# Reading an antibody interface on a Pseudoxanthomonas monooxygenase

Our target is an antibiotic biosynthesis monooxygenase from Pseudoxanthomonas. The site we care about lies mostly toward the end of its sequence, where a helical stretch leads into a strand, and it mixes hydrophobic side chains with charged ones.

Here is the target: MYPDTPPTSVSYRYGLATFIKVQEGARDAFIDVLGEVATVACQTPGCLDYIISLVPGEPHGVFVTEFWRSIDDQRGALHRPEIVALIERCSPLIDRVEQRALEPVA

And here is the starting binder, an antibody Fv: VH: EVQLVQSGAEVKKPGSSVKVSCKASGGSFRSDSYSWVRQAPGQGLEWMGVIAPEKGYDNYAQKFQGRVTITADESTSTAYMELSSLRSEDTAVYYCARTPNSEKYRYGMLYWGQGTLVTVSS VL: NFMLTQPHSVSESPGKTVTISCTRSSGKFNKKFLQWYQQRPGSAPTTVIYDANKRPSGVPDRFSGSIDSSSNSASLTISGLKTEDEADYYCQSLNPFIQVRVFGGGTKLTVL

The two are predicted to dock like this:
Amino acid sequence: MYPDTPPTSVSYRYGLATFIKVQEGARDAFIDVLGEVATVACQTPGCLDYIISLVPGEPHGVFVTEFWRSIDDQRGALHRPEIVALIERCSPLIDRVEQRALEPVA
Amino acid sequence: EVQLVQSGAEVKKPGSSVKVSCKASGGSFRSDSYSWVRQAPGQGLEWMGVIAPEKGYDNYAQKFQGRVTITADESTSTAYMELSSLRSEDTAVYYCARTPNSEKYRYGMLYWGQGTLVTVSS
Amino acid sequence: NFMLTQPHSVSESPGKTVTISCTRSSGKFNKKFLQWYQQRPGSAPTTVIYDANKRPSGVPDRFSGSIDSSSNSASLTISGLKTEDEADYYCQSLNPFIQVRVFGGGTKLTVL
């Protein structure tokens, strides 16, 4: 294996899988706001991907997969004022959130 | 019966570090989450951070990022909080708190340790 | 991040009713993300309300909680005040996407 002269920042990644159950009737509004989060997040240095998915069989479910260059980049993005403001708009629409950290291997 | 038992009081010098332990009994250690909360003399409660061992997740209040490390040892059912670069302003009672992995209490801190006084004096 | 503001102190006579407010600086309260804690002098906090208005086992039904969405204000109400209710009371909420919790500044309840 040849050594890289500069370190590659994409060799270390942080993943976060988030399931959100929304309150009844709130899913369309939630996805609209979360779409803005995805847009702003992926303009942030270190954001590799931010994907919002529906979950088949879960009429109130939304699934988010996010991948970042580092956990520090993800934490830093969550303190940006525009992201904070969008997340605050989501909060009233949520029933619960379940998260799991991921360690990407491929 | 759920219990959280913390390590004893400590006296530290400025610039040093402290590591407080929180031994959990009852329930499932791995599936629950553990927060650390401090209270300076005469002051309110201040949330420091959380760890969820099964979910592989931790996070910290912005004020403490870079100085605090929260860890968990599943083999001993013990959560730890380490605060570095201590100053006199870090003199406080440090509490661990446990959030059960259940539909009830999911976002609260239901069980609390007895607290650990950390005194930072020159 | 948002802040939670509580009055510094409230007082009321035994047998009466007191309400402690908690105001969120931005964003609306979600009842799933609102808890209240009681801390008696020299003791660790205990939960008296979770999910805005539910009581853990062992908490008397004279403790109740509510949210007024028009003023974006949460309230802890204690009826039939007893001298043992003299304590500090904290509201707490969170940002569920980053699991960061925020406490209010606390309210000292004096029972005269």

Binder residues carry HC for the heavy chain or LC for the light chain, and unlabeled residues are the target's. Numbering runs sequentially along each chain and follows no antibody scheme. At each step we compare a variant with the parent, meaning the best design so far. All the structures and binding effects are computed estimates, and none has been tested by experiment.

## HC D58K + LC P96L

We begin with HC D58K + LC P96L, whose predicted affinity appears far lower than the parent's. In the parent, HC D58 in CDR-H2 forms a salt bridge with R75, and LC P96 in CDR-L3 rests against V97. The variant cannot be placed reliably on the target. A lysine facing an arginine could be repelled, and losing a proline could loosen the loop, but we cannot separate the two.

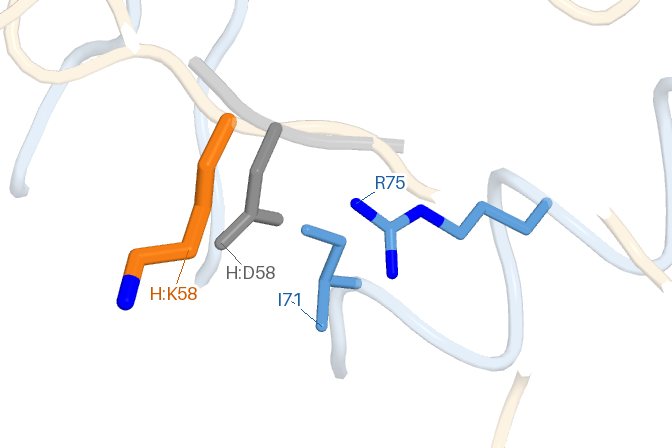
HC D58K beside target I71 and R75, with the old side chain in gray, the new one in orange and target residues in blue. The close-ups each come from a single predicted structure, whose polar contacts are dashed; only those that persist from model to model count as bonds in the text.

## LC N30L + LC K32Y

We assess LC N30L + LC K32Y, and the binder is predicted to underperform the parent badly. Both positions sit in CDR-L1, where LC N30 hydrogen-bonds to the backbone of S91 and I94, and LC K32 pairs with the charge of D95. Leucine has no amide and tyrosine no positive charge, which may explain the loss, though there is no trustworthy model of this complex to check.

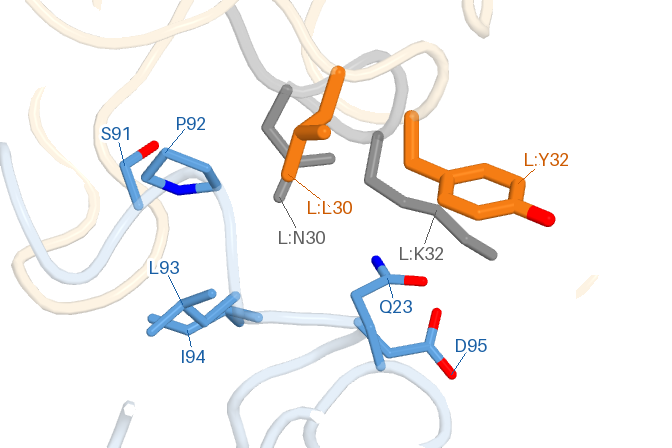
LC N30L + LC K32Y with target Q23 and the stretch from S91 to D95.

## HC N59D + HC Y107I

HC N59D + HC Y107I versus the parent: a large predicted advantage to the parent. HC D59 gains a salt bridge with R75, which the asparagine only grazes. In CDR-H3, however, HC Y107 lies against R96 and hydrogen-bonds to the V97 backbone, and isoleucine keeps neither contact. Hydrogen bonds to Q99 and R100 disappear too, so the losses plausibly outweigh the new charge pair.

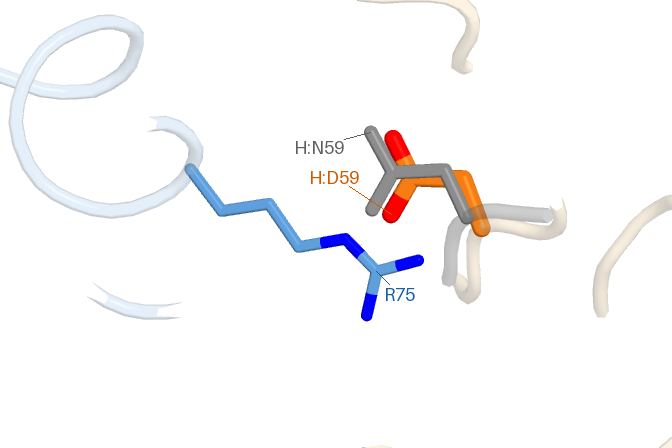
HC N59D next to target R75.

## LC N95E

In silico, the LC N95E variant's affinity improves over the parent. The asparagine, in CDR-L3, hardly reaches I87, while the longer glutamate lies against E88 and hydrogen-bonds to S91. Its neighbors adjust: LC P96 meets S91, and E88 trades its salt bridge with LC R24 for a hydrogen bond with LC S26. The closer fit along this helix seems to offset placing a negative charge near E88. We carry LC N95E forward.

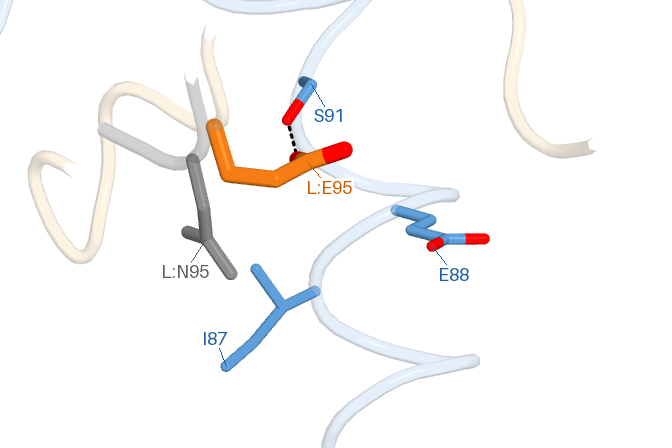
LC N95E with target I87, E88 and S91.

## LC F33Y + LC E95Q

Now it is LC F33Y + LC E95Q under evaluation, and we get a far looser predicted binder than the parent. LC Y33 adds hydrogen bonds to the backbone of I94 and D95. LC Q95 keeps the bond to S91, adds one to the I87 backbone and removes the like charge, while E88 returns from LC S26 to LC R24. That sounds attractive, so the contacts do not explain the result.

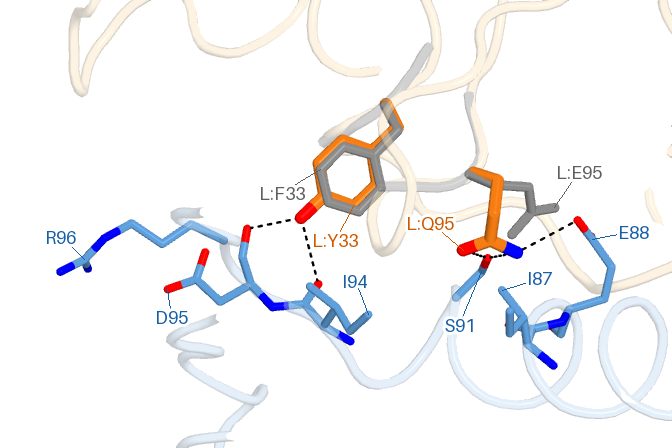
LC F33Y + LC E95Q among target I87, E88, S91, I94 and D95.

## HC Y57W

With HC Y57W, predicted affinity seems about the same as the parent's. This CDR-H2 tyrosine touches L16 and Q99. Tryptophan stays on Q99 and hydrogen-bonds to its backbone, but gives up L16, and LC P96 slips off S91. It looks like an even trade, and we keep the parent.

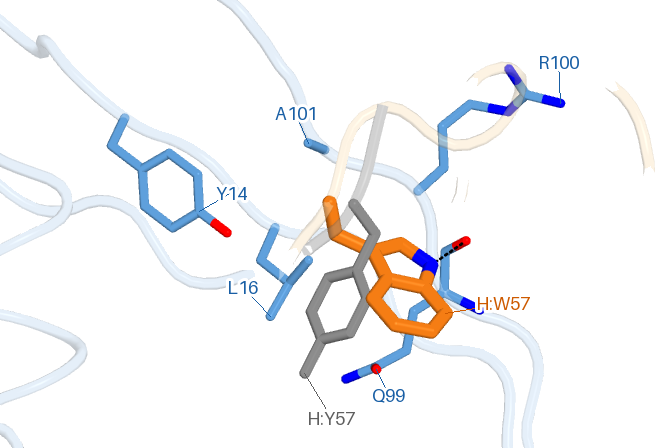
HC Y57W near target L16, Q99 and A101.

## LC F97L

We assess LC F97L, and the binder outperforms the parent in the prediction. In CDR-L3, the phenylalanine sits against T18, I20, L34 and I87. Leucine keeps I20, I87 and the backbone hydrogen bond to Q99, and now reaches C90 and I94, while LC P96 settles on V97. Perhaps a smaller, branched side chain fits this hydrophobic patch better than a flat ring. LC F97L joins LC N95E in the parent.

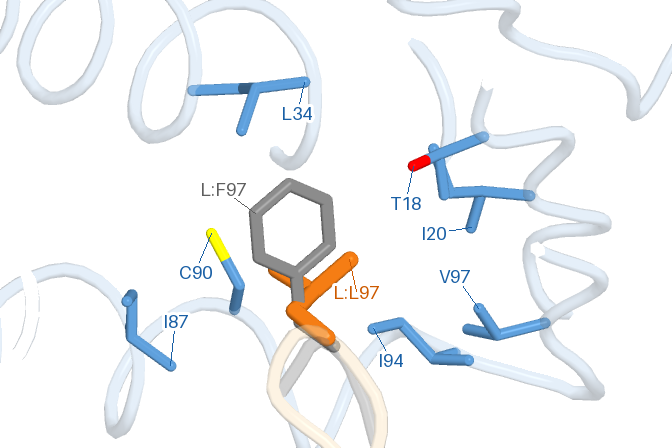
LC F97L among target T18, I20, L34, I87, C90 and I94.

## HC Y57E + LC E95Y

HC Y57E + LC E95Y versus the parent: predicted binding strongly favors the parent. HC E57 leaves L16 and finds no lasting partner. LC Y95 spreads over V84, I87 and E88, hydrogen-bonding to E88 in place of S91, and LC N30 loses its contact with P92. The bulky ring may disturb the fit along the helix, but either substitution could be responsible.

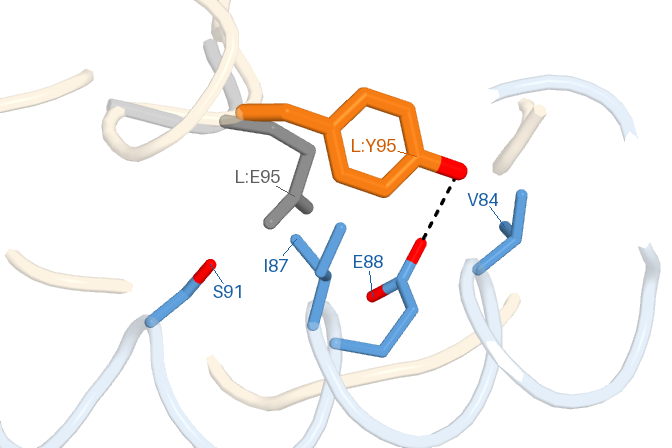
LC E95Y with target V84, I87, E88 and S91.

## HC K55Q + LC K28I

In silico, HC K55Q + LC K28I is on par with the parent. Glutamine removes a positive charge near R100 and shifts onto Q99, keeping its main-chain hydrogen bond with A101. In CDR-L1, isoleucine leans on P92 just as lysine does. Neither retained contact needs a charge, which may be why so little changes. The parent stays.

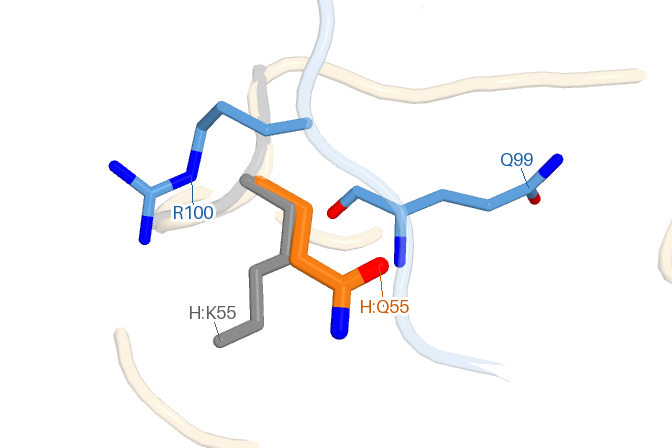
HC K55Q beside target Q99 and R100.

## HC Y107G + LC N30D

Next it is the turn of HC Y107G + LC N30D, which is predicted to bind more loosely than the parent. Glycine gives up the tyrosine's hold on R96 and V97, and HC R106 also leaves R96. LC D30 keeps a hydrogen bond to Q23 but loses S91, P92 and I94, probably because aspartate cannot donate hydrogen bonds to backbone carbonyls. Either loss could matter.

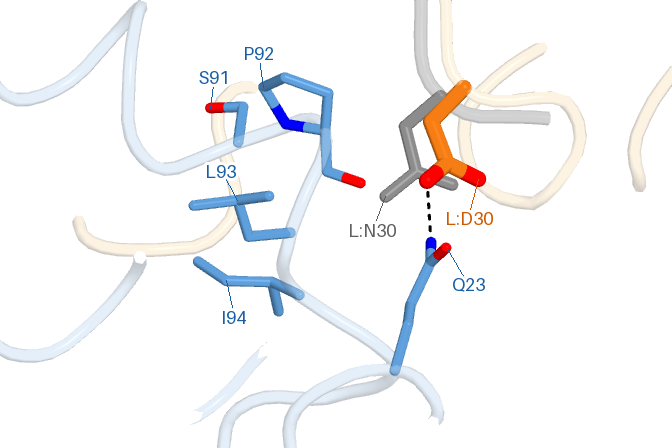
LC N30D with target Q23, S91, P92 and I94.

## HC Y57T + LC K28E

The modeled affinity of HC Y57T + LC K28E appears about level with the parent's. Threonine only brushes L16 and A101, where tyrosine rests on L16. LC E28 still lies against P92 despite the reversed charge, suggesting that the side chain's carbon stem is enough. We adopt neither substitution here.

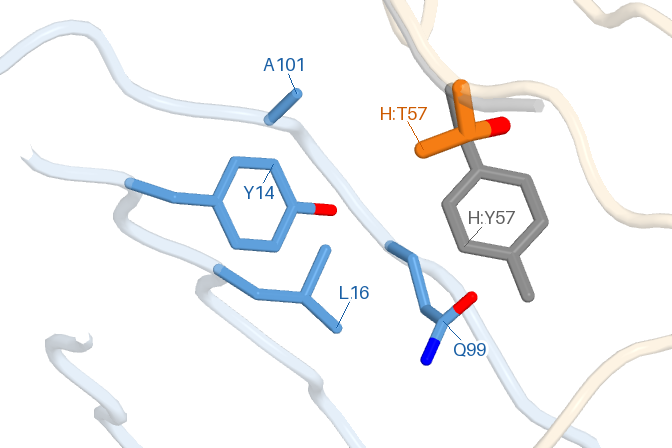
HC Y57T near target Y14, L16, Q99 and A101.

## HC N59D + HC Y107R

When we assess HC N59D + HC Y107R, predicted binding falls far short of the parent's. HC D59 again bridges to R75. HC R107 hydrogen-bonds to the D95 backbone but abandons R96 and V97, and LC L97 loses its bond to Q99. Arginine may be a poor replacement for a ring beside the positive R96, although HC N59D could carry its own cost.

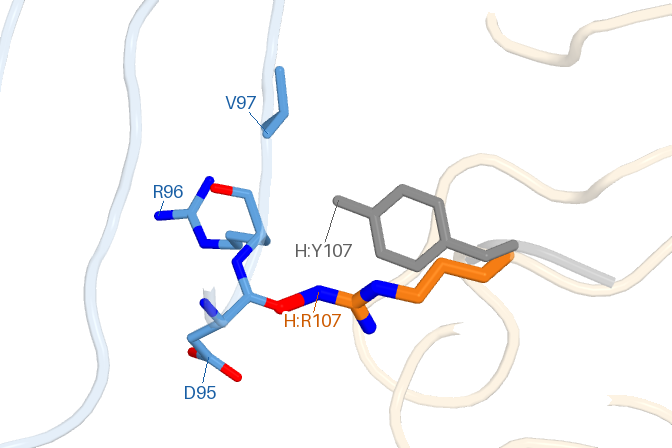
HC Y107R with target D95, R96 and V97.

## HC Y57F

HC Y57F versus the parent: a tie in predicted binding. Phenylalanine keeps the contact with L16 and also touches Q99. We can infer that the tyrosine hydroxyl contributes little, and the parent stands.

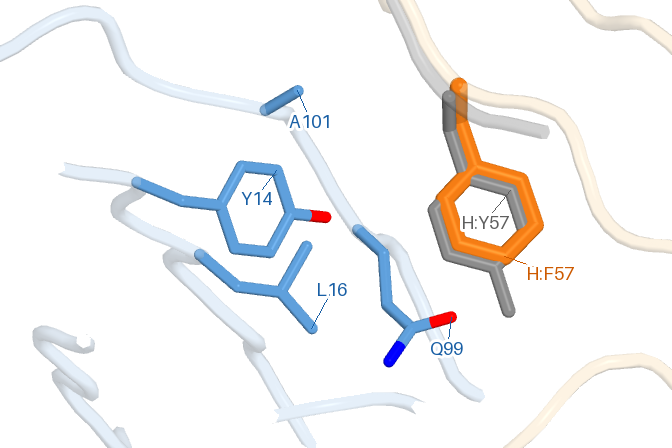
HC Y57F near target L16 and Q99.

## HC K55Q

In silico, HC K55Q alone roughly matches the parent's affinity. The side chain again moves from R100 to Q99, and LC Q99 gains a hydrogen bond to target Q99, while LC P96 loses S91. The main-chain bond with A101 persists. Relieving this like-charge pair apparently brings no net benefit, so we keep the lysine.

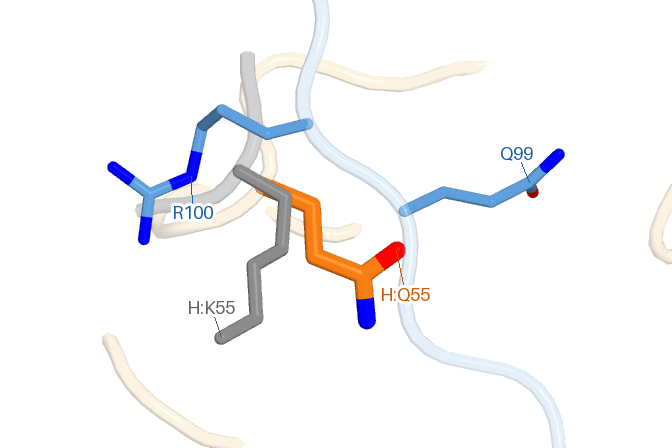
HC K55Q with target Q99 and R100.

## HC D58G

Here it is HC D58G being evaluated, and it is predicted to bind about as tightly as the parent. The salt bridge with R75 goes, but the backbone hydrogen bond to R75 survives. The bridge therefore looks dispensable, and its loss alone is unlikely to explain our first step. The parent is unchanged.

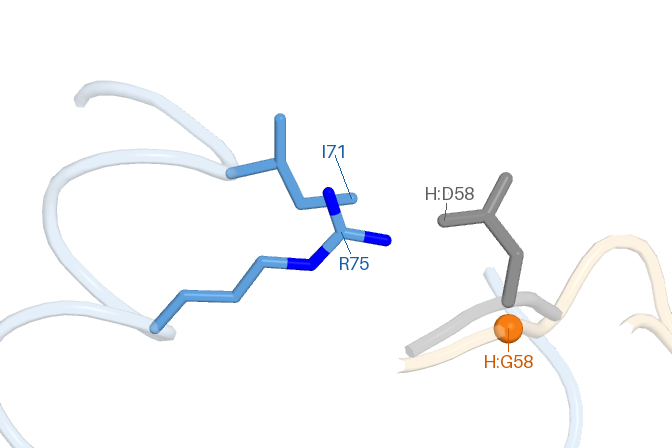
HC D58G beside target I71 and R75.

## HC Y57T + HC G108V

For HC Y57T + HC G108V, computed affinity appears higher than the parent's. HC T57 only skims L16 and A101, HC position 108 makes no persistent target contact as either residue, and HC E54 loses its hydrogen bond to R100. These contacts do not account for the gain. Since HC Y57T was part of an earlier tie, we might suspect that valine steadies CDR-H3, but no variant isolates it. Both substitutions go forward.

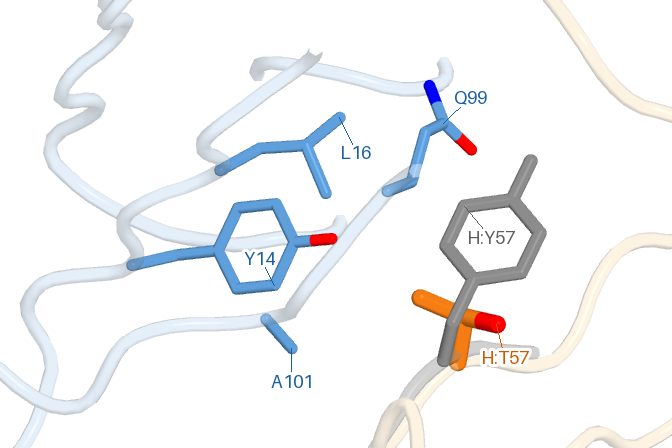
HC Y57T with target Y14, L16, Q99 and A101.

## HC T57A + HC R106Y

We assess HC T57A + HC R106Y, and the binder is expected to underperform the parent. Alanine retains only a glancing contact with A101. HC Y106 still lies against R96, now without the like charge, while HC D58 loses its backbone hydrogen bond to R75. That lost bond may contribute, but we cannot assign the decline to either substitution.

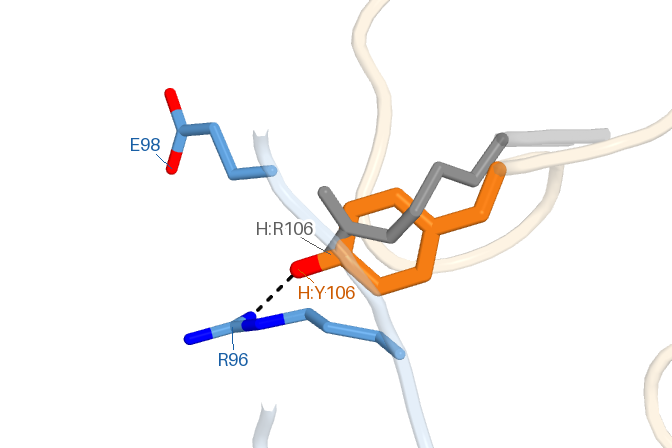
HC R106Y beside target R96 and E98.

## HC Y57T + HC G108V + LC N95E + LC F97L

The top-ranked design of the series carries HC Y57T + HC G108V + LC N95E + LC F97L. It is predicted to bind far better than the start, and its interface is modeled with confidence.

Here is its sequence: VH: EVQLVQSGAEVKKPGSSVKVSCKASGGSFRSDSYSWVRQAPGQGLEWMGVIAPEKGTDNYAQKFQGRVTITADESTSTAYMELSSLRSEDTAVYYCARTPNSEKYRYVMLYWGQGTLVTVSS VL: NFMLTQPHSVSESPGKTVTISCTRSSGKFNKKFLQWYQQRPGSAPTTVIYDANKRPSGVPDRFSGSIDSSSNSASLTISGLKTEDEADYYCQSLEPLIQVRVFGGGTKLTVL

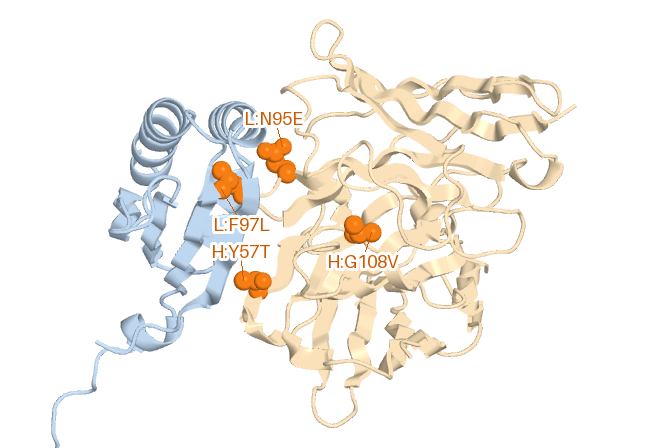
The whole final complex, with the target in pale blue, the binder in pale orange and the side chains that differ from the start as orange spheres.

So what does this target want? The clearest evidence is in CDR-L3. The predictions favor leucine over phenylalanine at LC 97, against I20, I87, C90 and I94, and glutamate at LC 95, reaching S91. They also favor keeping the side chains that engage the target's backbone, the amide of LC N30 and the tyrosine at HC 107, along with the positive LC K32 opposite D95 and the nonpolar LC F33 on I94, although that evidence comes from paired substitutions.

CDR-H2 holds R75 and A101 partly through its main chain and tolerates several side-chain changes, and LC 28 accepts quite different residues against P92. Threonine at HC 57 is favored together with valine at HC 108.

The predictions argue against the combinations that put lysine opposite R75, strip CDR-L1 of its polar contacts or remove the ring at HC 107. They also give us no reason to assume that an extra hydrogen bond, a new salt bridge or the removal of a like charge will help, since each of those appears in a variant with weaker predicted binding.